Mutating a minibinder against a Rufibacter STAS/SEC14 protein

The target is a STAS/SEC14 domain-containing protein from Rufibacter, possibly just one domain of it.

Target sequence: MKQDTILLQHTALYEITLHTLDQILKLNWVKPPSTADYRSGTLLFLDMIRQYNIKKIMSDNTHRGYPSPLELLWLSHRIIPVLCQTEVQQLAVVVPQDPNHARTLECCLMTSEVCYELQFFYTAADALDWLRKTPSHFNGKAVA

Starting minibinder: SSADIRKEIEDALDQIEELRDEISKMGDDDDDQFQIFDFKALIDFIKEALEEYDDFDDEEQEFLLDFAEKVLTKVEKYLKKARKK

Modelled complex:
């Protein structure tokens, strides 16, 4: 079995995987969650970020569906700033497929001023490329 | 009080309504102006959430008002910079 990725958690609603070579932790919402399941899955992801000392994370929201105002406000107010109390340096967000849902998520998260790089992508492949660009350097600055 | 803060936010949103076209156009020609958020989308989101305000519990109401104040502060800062040019 090729061990480039390790499945750390799997439910009917989401998967958490570790990309071992790059030390990227990915949360993938495979179906739209309830608010309670969204909060619990997101908090578990945060716990694993701390447990594995992760510096590079991806949240894949392609199949998440509409993020309600309550879920977005909770995410923006509680989770996005708290990541500065971790070792996270980069957060890549893959936006929902629906353009209106994508725009809402992007706009709400961009109001946060954080100590790490936060960027949005249409695909997980582009997000992974961004997370991999400078594996020995900090992202967000051009390294000569 | 939270009721007073909510009213101040609603009044500020009404005052900004006439400026929404100007706000949305200021980043159109420069992709590096990503700090110029789509404030129209954020204002619409806040208005949508405020319509459901009474259905939120106290903690959720506090989060919404705090978020709205942060967005309005950024809009005000942006408008000050834009009008000095």

Every structure and binding outcome described here is computed, not measured.

The first trial is F37E, in the binder's second helix, where the phenylalanine rests against the target's M110. The mutation is predicted to improve binding greatly. The glutamate forms a salt bridge with target R103, and pairing these charges is probably worth more than the old hydrophobic contact. F37E becomes the running best.

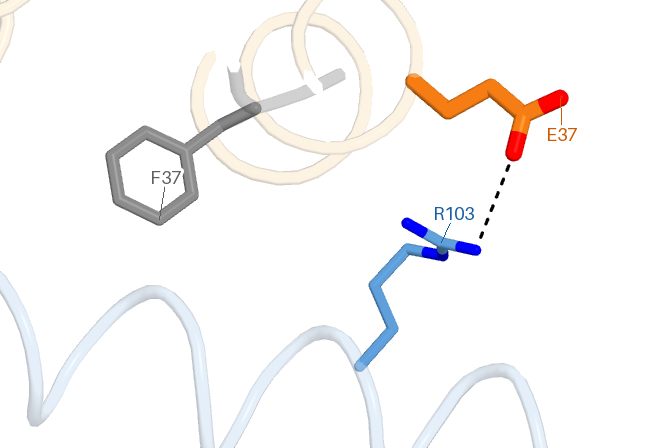
F37E beside target R103, with the old binder laid onto the new pose, the old side chain gray, the new one orange and the target blue. In every panel, a dashed line is a polar contact in that particular model; a bond that most other predictions lack is treated as absent in the text.

Next come E48N and F63P together. In helix 2, E48 hydrogen bonds to target Y66 and touches P69; in helix 3, F63 lies against target L73, H77 and R78. One would expect this variant to bind about as tightly as the running best, which stays. N48 keeps the hydrogen bond, but P63 reaches only H77 and the binder's E37 loses its salt bridge. The contacts don't explain why this costs so little.

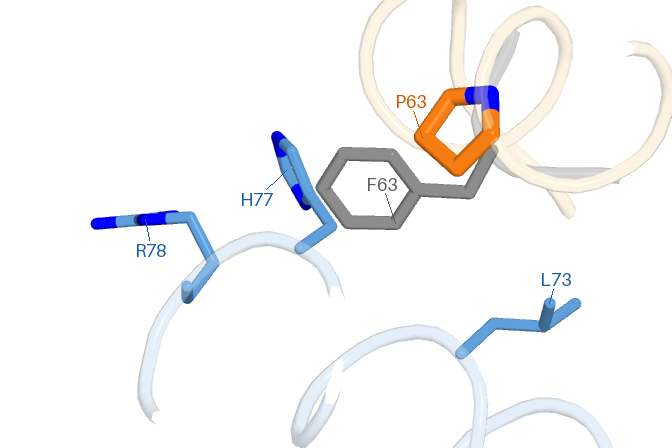
F63P with target L73, H77 and R78.

A49V enlarges a helix 2 alanine that sits against target P69. The predicted outcome is a loss of binding, and the alanine stays. Valine still touches P69, but the binder's loop residue F56 loses contact with target L73, so the extra bulk may disturb a close fit.

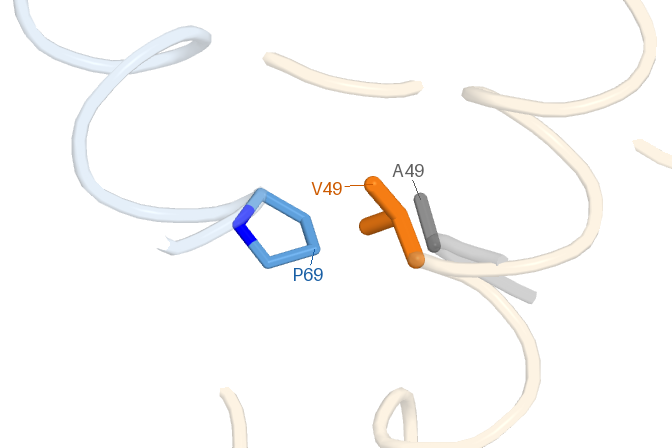
A49V next to target P69.

F63W puts a larger ring in place of the phenylalanine that meets target L73, H77 and R78. This form of the binder is modelled to grip more tightly. Tryptophan keeps those partners and adds target W74, probably because its broad face covers more of the target helix. It joins the running best.

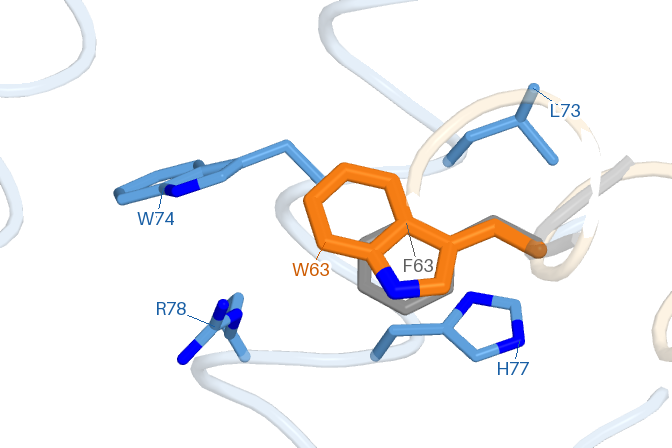
F63W with target L73, W74, H77 and R78.

The next trial pairs E48K, reversing the charge beside target Y66 and P69, with A82V, at a helix 3 site with no steady target contact. Together they have no real effect on predicted binding, and neither is kept. K48 leans on Y66 without the hydrogen bond, suggesting that bond is dispensable, and V82 finds no partner.

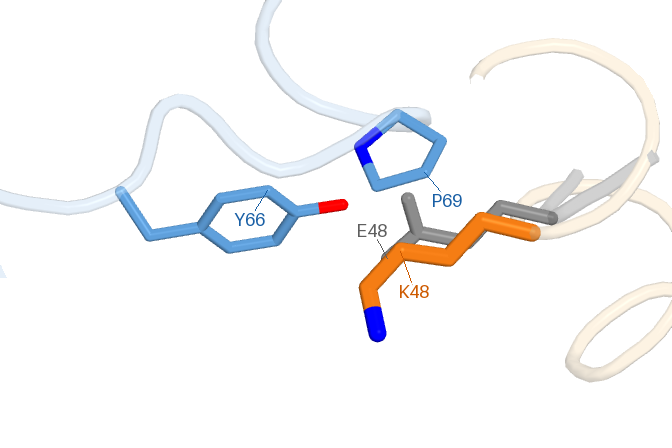
E48K with target Y66 and P69.

W63Q puts a polar amide where the tryptophan spans target L73, W74, H77 and R78. One would expect this variant to bind far more weakly than the running best, so W63 stays. Glutamine touches only H77. Lost aromatic packing is a likely cause, though an incomplete one, since proline also touched only H77 and was tolerated alongside E48N.

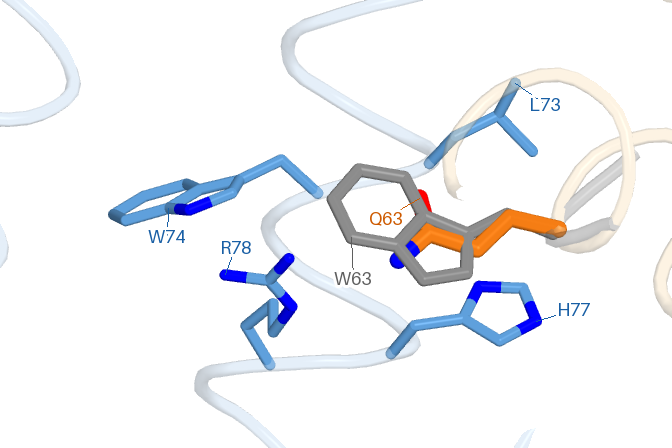
W63Q with target L73, W74, H77 and R78.

F45R and A49F both alter helix 2, where F45 nestles among target P69, L72, L73 and C108, and A49 adjoins P69. The computed outcome is a large loss of binding, and both are dropped. The binder cannot be placed reliably, so there are no new contacts to read. A charge in a hydrophobic patch, a ring in a tight space, or both could be responsible.

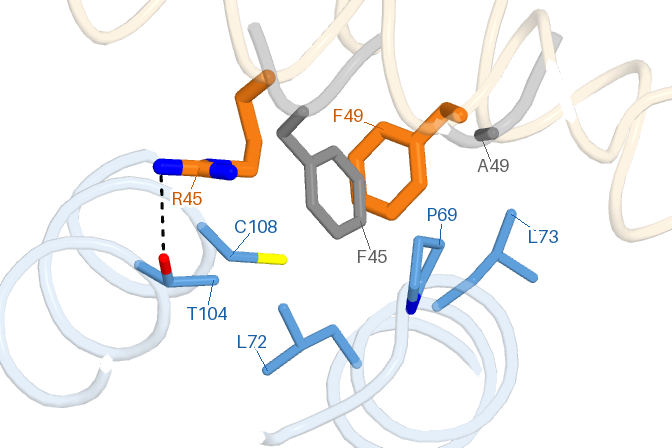
F45R and A49F with target P69, L72, L73, T104 and C108.

Earlier in the same helix, F34N replaces a ring that only grazes target R103, and A41T an alanine that rests against it. This form is predicted to grip the target more tightly, and both mutations enter the running best. N34 has no steady contact, while T41 reaches target R103, T104 and C107. Threonine may fill spare room, but the trial cannot divide the credit.

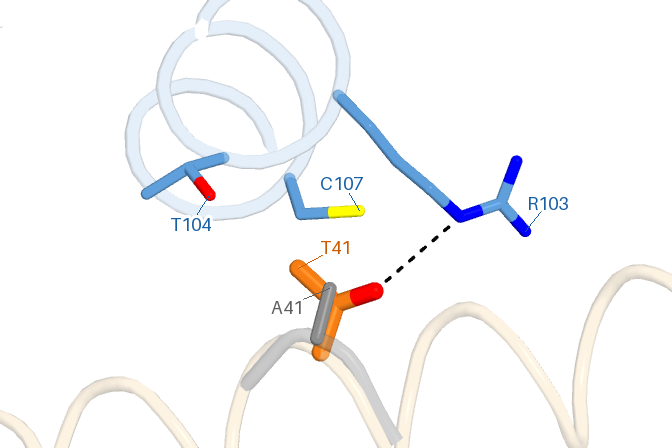
A41T with target R103, T104 and C107.

E10L changes a helix 1 residue with no steady target contact, while L64A shortens a helix 3 leucine lying against target L73. The pair weakens predicted binding and is set aside. L10 stays off the target, A64 scarcely reaches L73, and the binder's F56 loses L73 too. Thinner packing around that leucine is the likely cause.

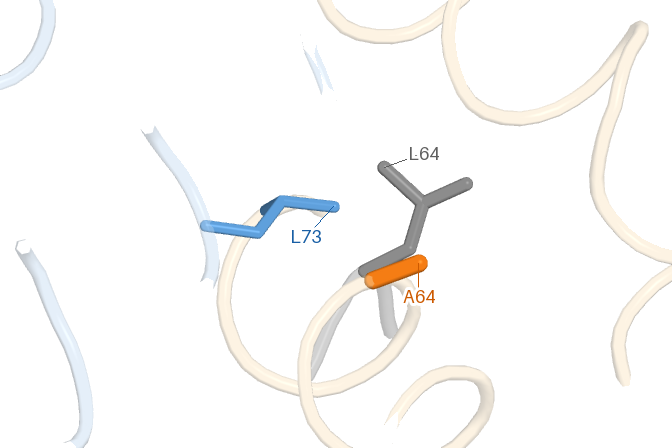
L64A next to target L73.

E17K, also off the interface in helix 1, comes with K70R in helix 3, where the lysine brushes target T111. One would expect binding about as tight as that of the running best, which is unchanged. K17 has no partner, and R70 only skims target S76, H77, T111 and S112, apparently too lightly to matter.

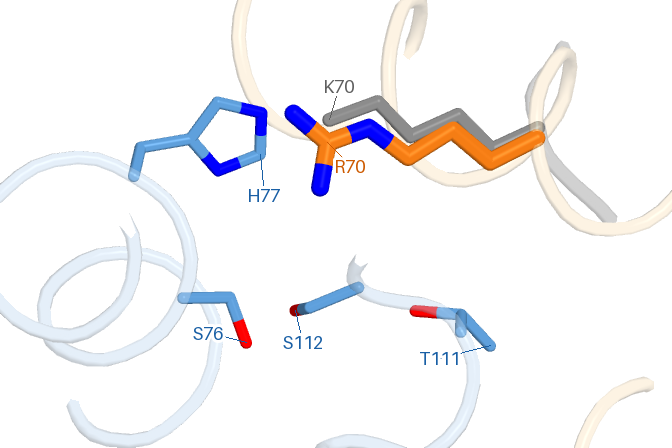
K70R with target S76, H77, T111 and S112.

D14A removes a helix 1 charge that has no lasting contact with the target. The predicted outcome is no real change in binding, and D14 stays. Alanine makes no contact either, which probably explains the result.

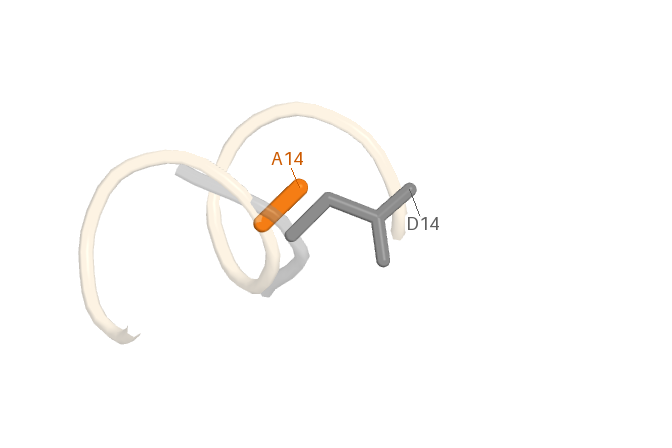
D14A, with no target residue close enough to draw.

L64A now appears alone, again trimming the leucine that meets target L73. This form is modelled to grip less tightly and is not kept. A64 hardly reaches L73, binder F56 loses it again, and binder W63 loses a backbone hydrogen bond to target H77. L64A therefore does harm without E10L, perhaps because the leucine also supports its neighbours.

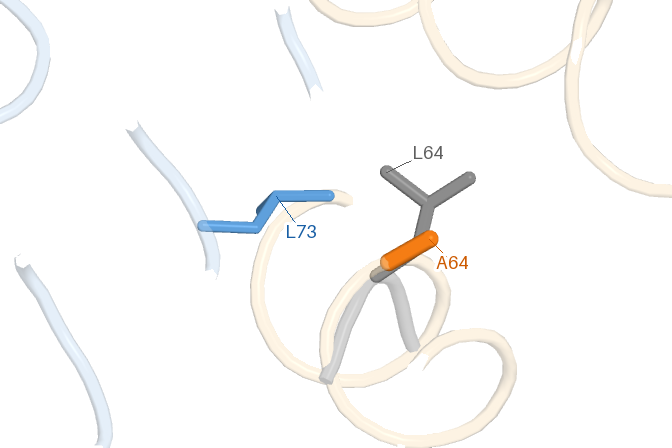
L64A with target L73.

D38N neutralizes a helix 2 aspartate that forms a salt bridge with target R103 and touches C107. It has no appreciable effect on predicted binding, and D38 stays. Asparagine hydrogen bonds to R103 and still meets C107, which seems an adequate substitute.

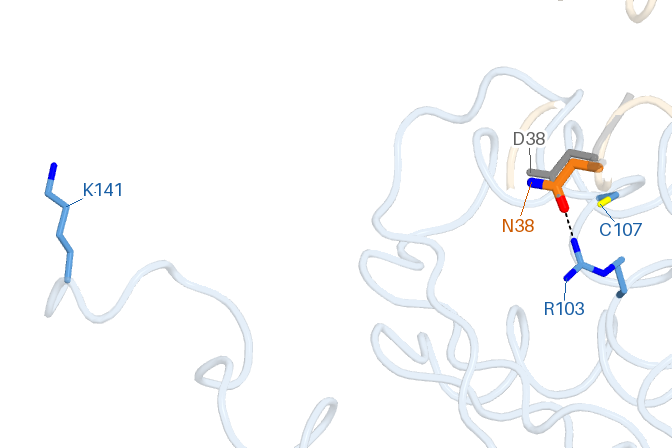
D38N with target R103, C107 and K141.

E48K, on its own, replaces the glutamate that hydrogen bonds to target Y66 and lies against P69. One would expect this variant to bind about as tightly as the running best, and it is not adopted. Lysine loses the bond but touches both residues, again suggesting that neither the bond nor the charge is essential.

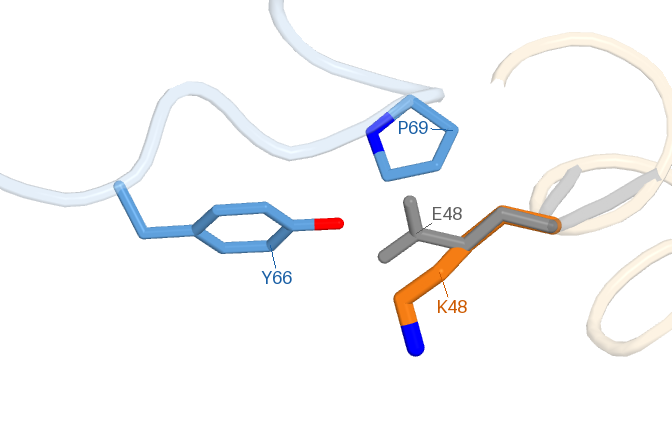
E48K beside target Y66 and P69.

K25A shortens a helix 1 lysine with no steady partner on the target. The computed outcome is essentially unchanged binding, so K25 remains. Alanine gains no contact, and although binder K74 slips off target T111, that contact appears to matter little.

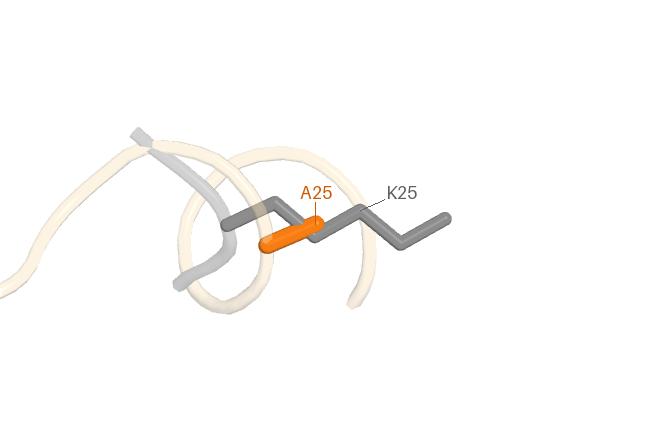
K25A, with no target residue near enough to show.

K70R returns with T73K, both in helix 3. K70 grazes target T111, and T73 has no steady contact. This form is predicted to grip about as tightly, and neither mutation is kept. R70 hydrogen bonds to target S112, while K73 stays free. The new bond may do little more than replace one with water.

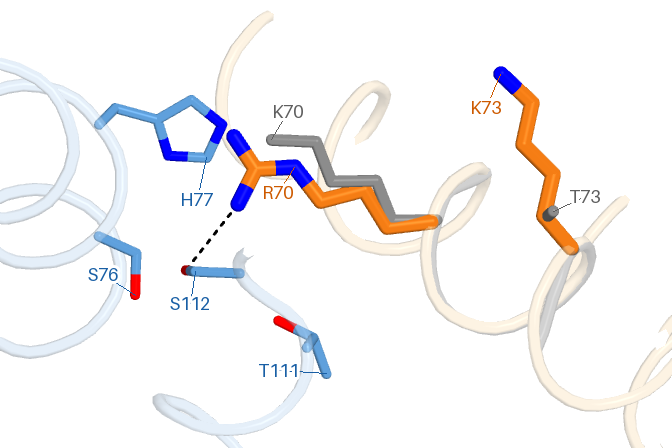
K70R and T73K with target S76, H77, T111 and S112.

F56Y adds a hydroxyl to the loop phenylalanine that lies against target L70 and L73. The mutation weakens predicted binding and is dropped. Tyrosine keeps L70 but loses L73, and target T104 now touches binder F45 instead of T41. The polar hydroxyl may suit these leucines poorly and shift the ring.

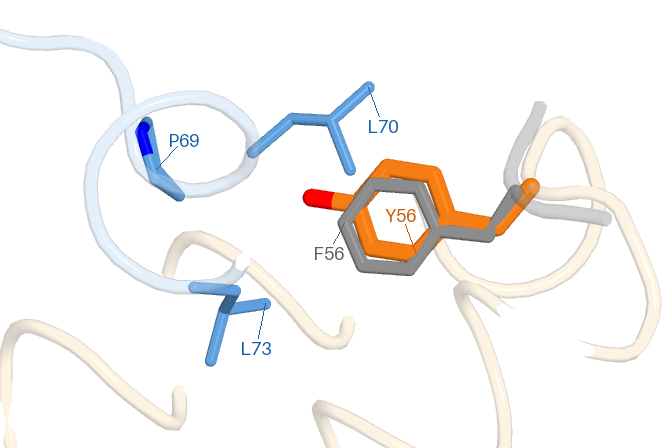
F56Y with target P69, L70 and L73.

K84A removes a lysine near the end of helix 3 that makes no steady target contact. One would expect the variant to bind much like the running best, which stands. Alanine is equally uninvolved, so there is probably little for it to change.

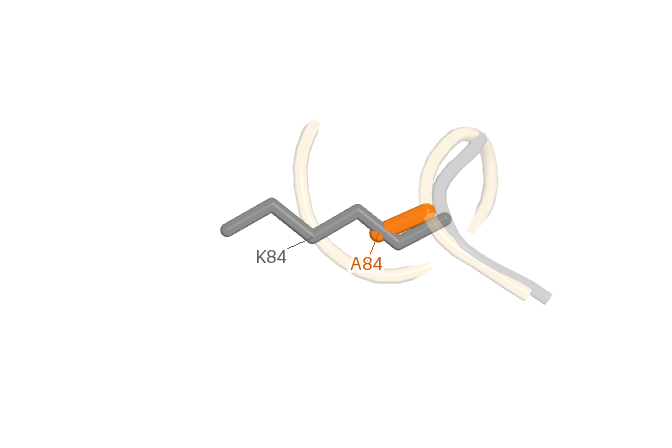
K84A, with no target residue within drawing range.

The overall best design carries F34N, F37E, A41T and F63W. It is predicted to bind far better than the starting design, and its interface is modelled with confidence.

Final sequence: SSADIRKEIEDALDQIEELRDEISKMGDDDDDQNQIEDFKTLIDFIKEALEEYDDFDDEEQEWLLDFAEKVLTKVEKYLKKARKK

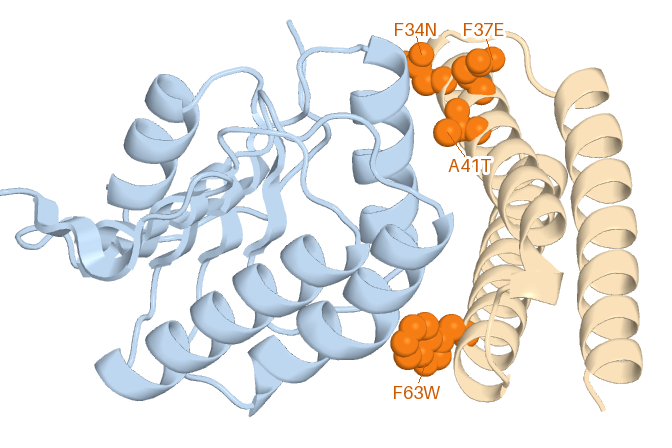
The final complex, with the target pale blue, the binder pale orange and the side chains that differ from the start as orange spheres.

The predictions favor a binder that covers the target's hydrophobic surface around P69, L70, L72, L73 and C108 with nonpolar side chains. Here the binder's L42, F45, F56, L64 and F67 do that work, though L42 and F67 were never varied. Position 49 does best as a small alanine, and position 63 as a tryptophan stretching across target L73, W74, H77 and R78.

Around that core, the predictions favor polar partners. Near target R103, glutamate is much preferred to phenylalanine at binder position 37, although its salt bridge is not among the final contacts. There it is D38 that pairs with R103, and asparagine serves about as well. T41 and N34 are favored as a pair. The binder's E59 and E60 form salt bridges with target R78 and R39, and its D66 hydrogen bonds to target H77, all untested by mutation. Binder positions 48 and 70 tolerate the changes tried, and mutations away from the interface bring no evident gain.

The predictions argue against shrinking the binder's L64 to alanine, adding a hydroxyl to F56 or enlarging A49, and most strongly against glutamine at 63 or the combination of arginine at 45 with phenylalanine at 49.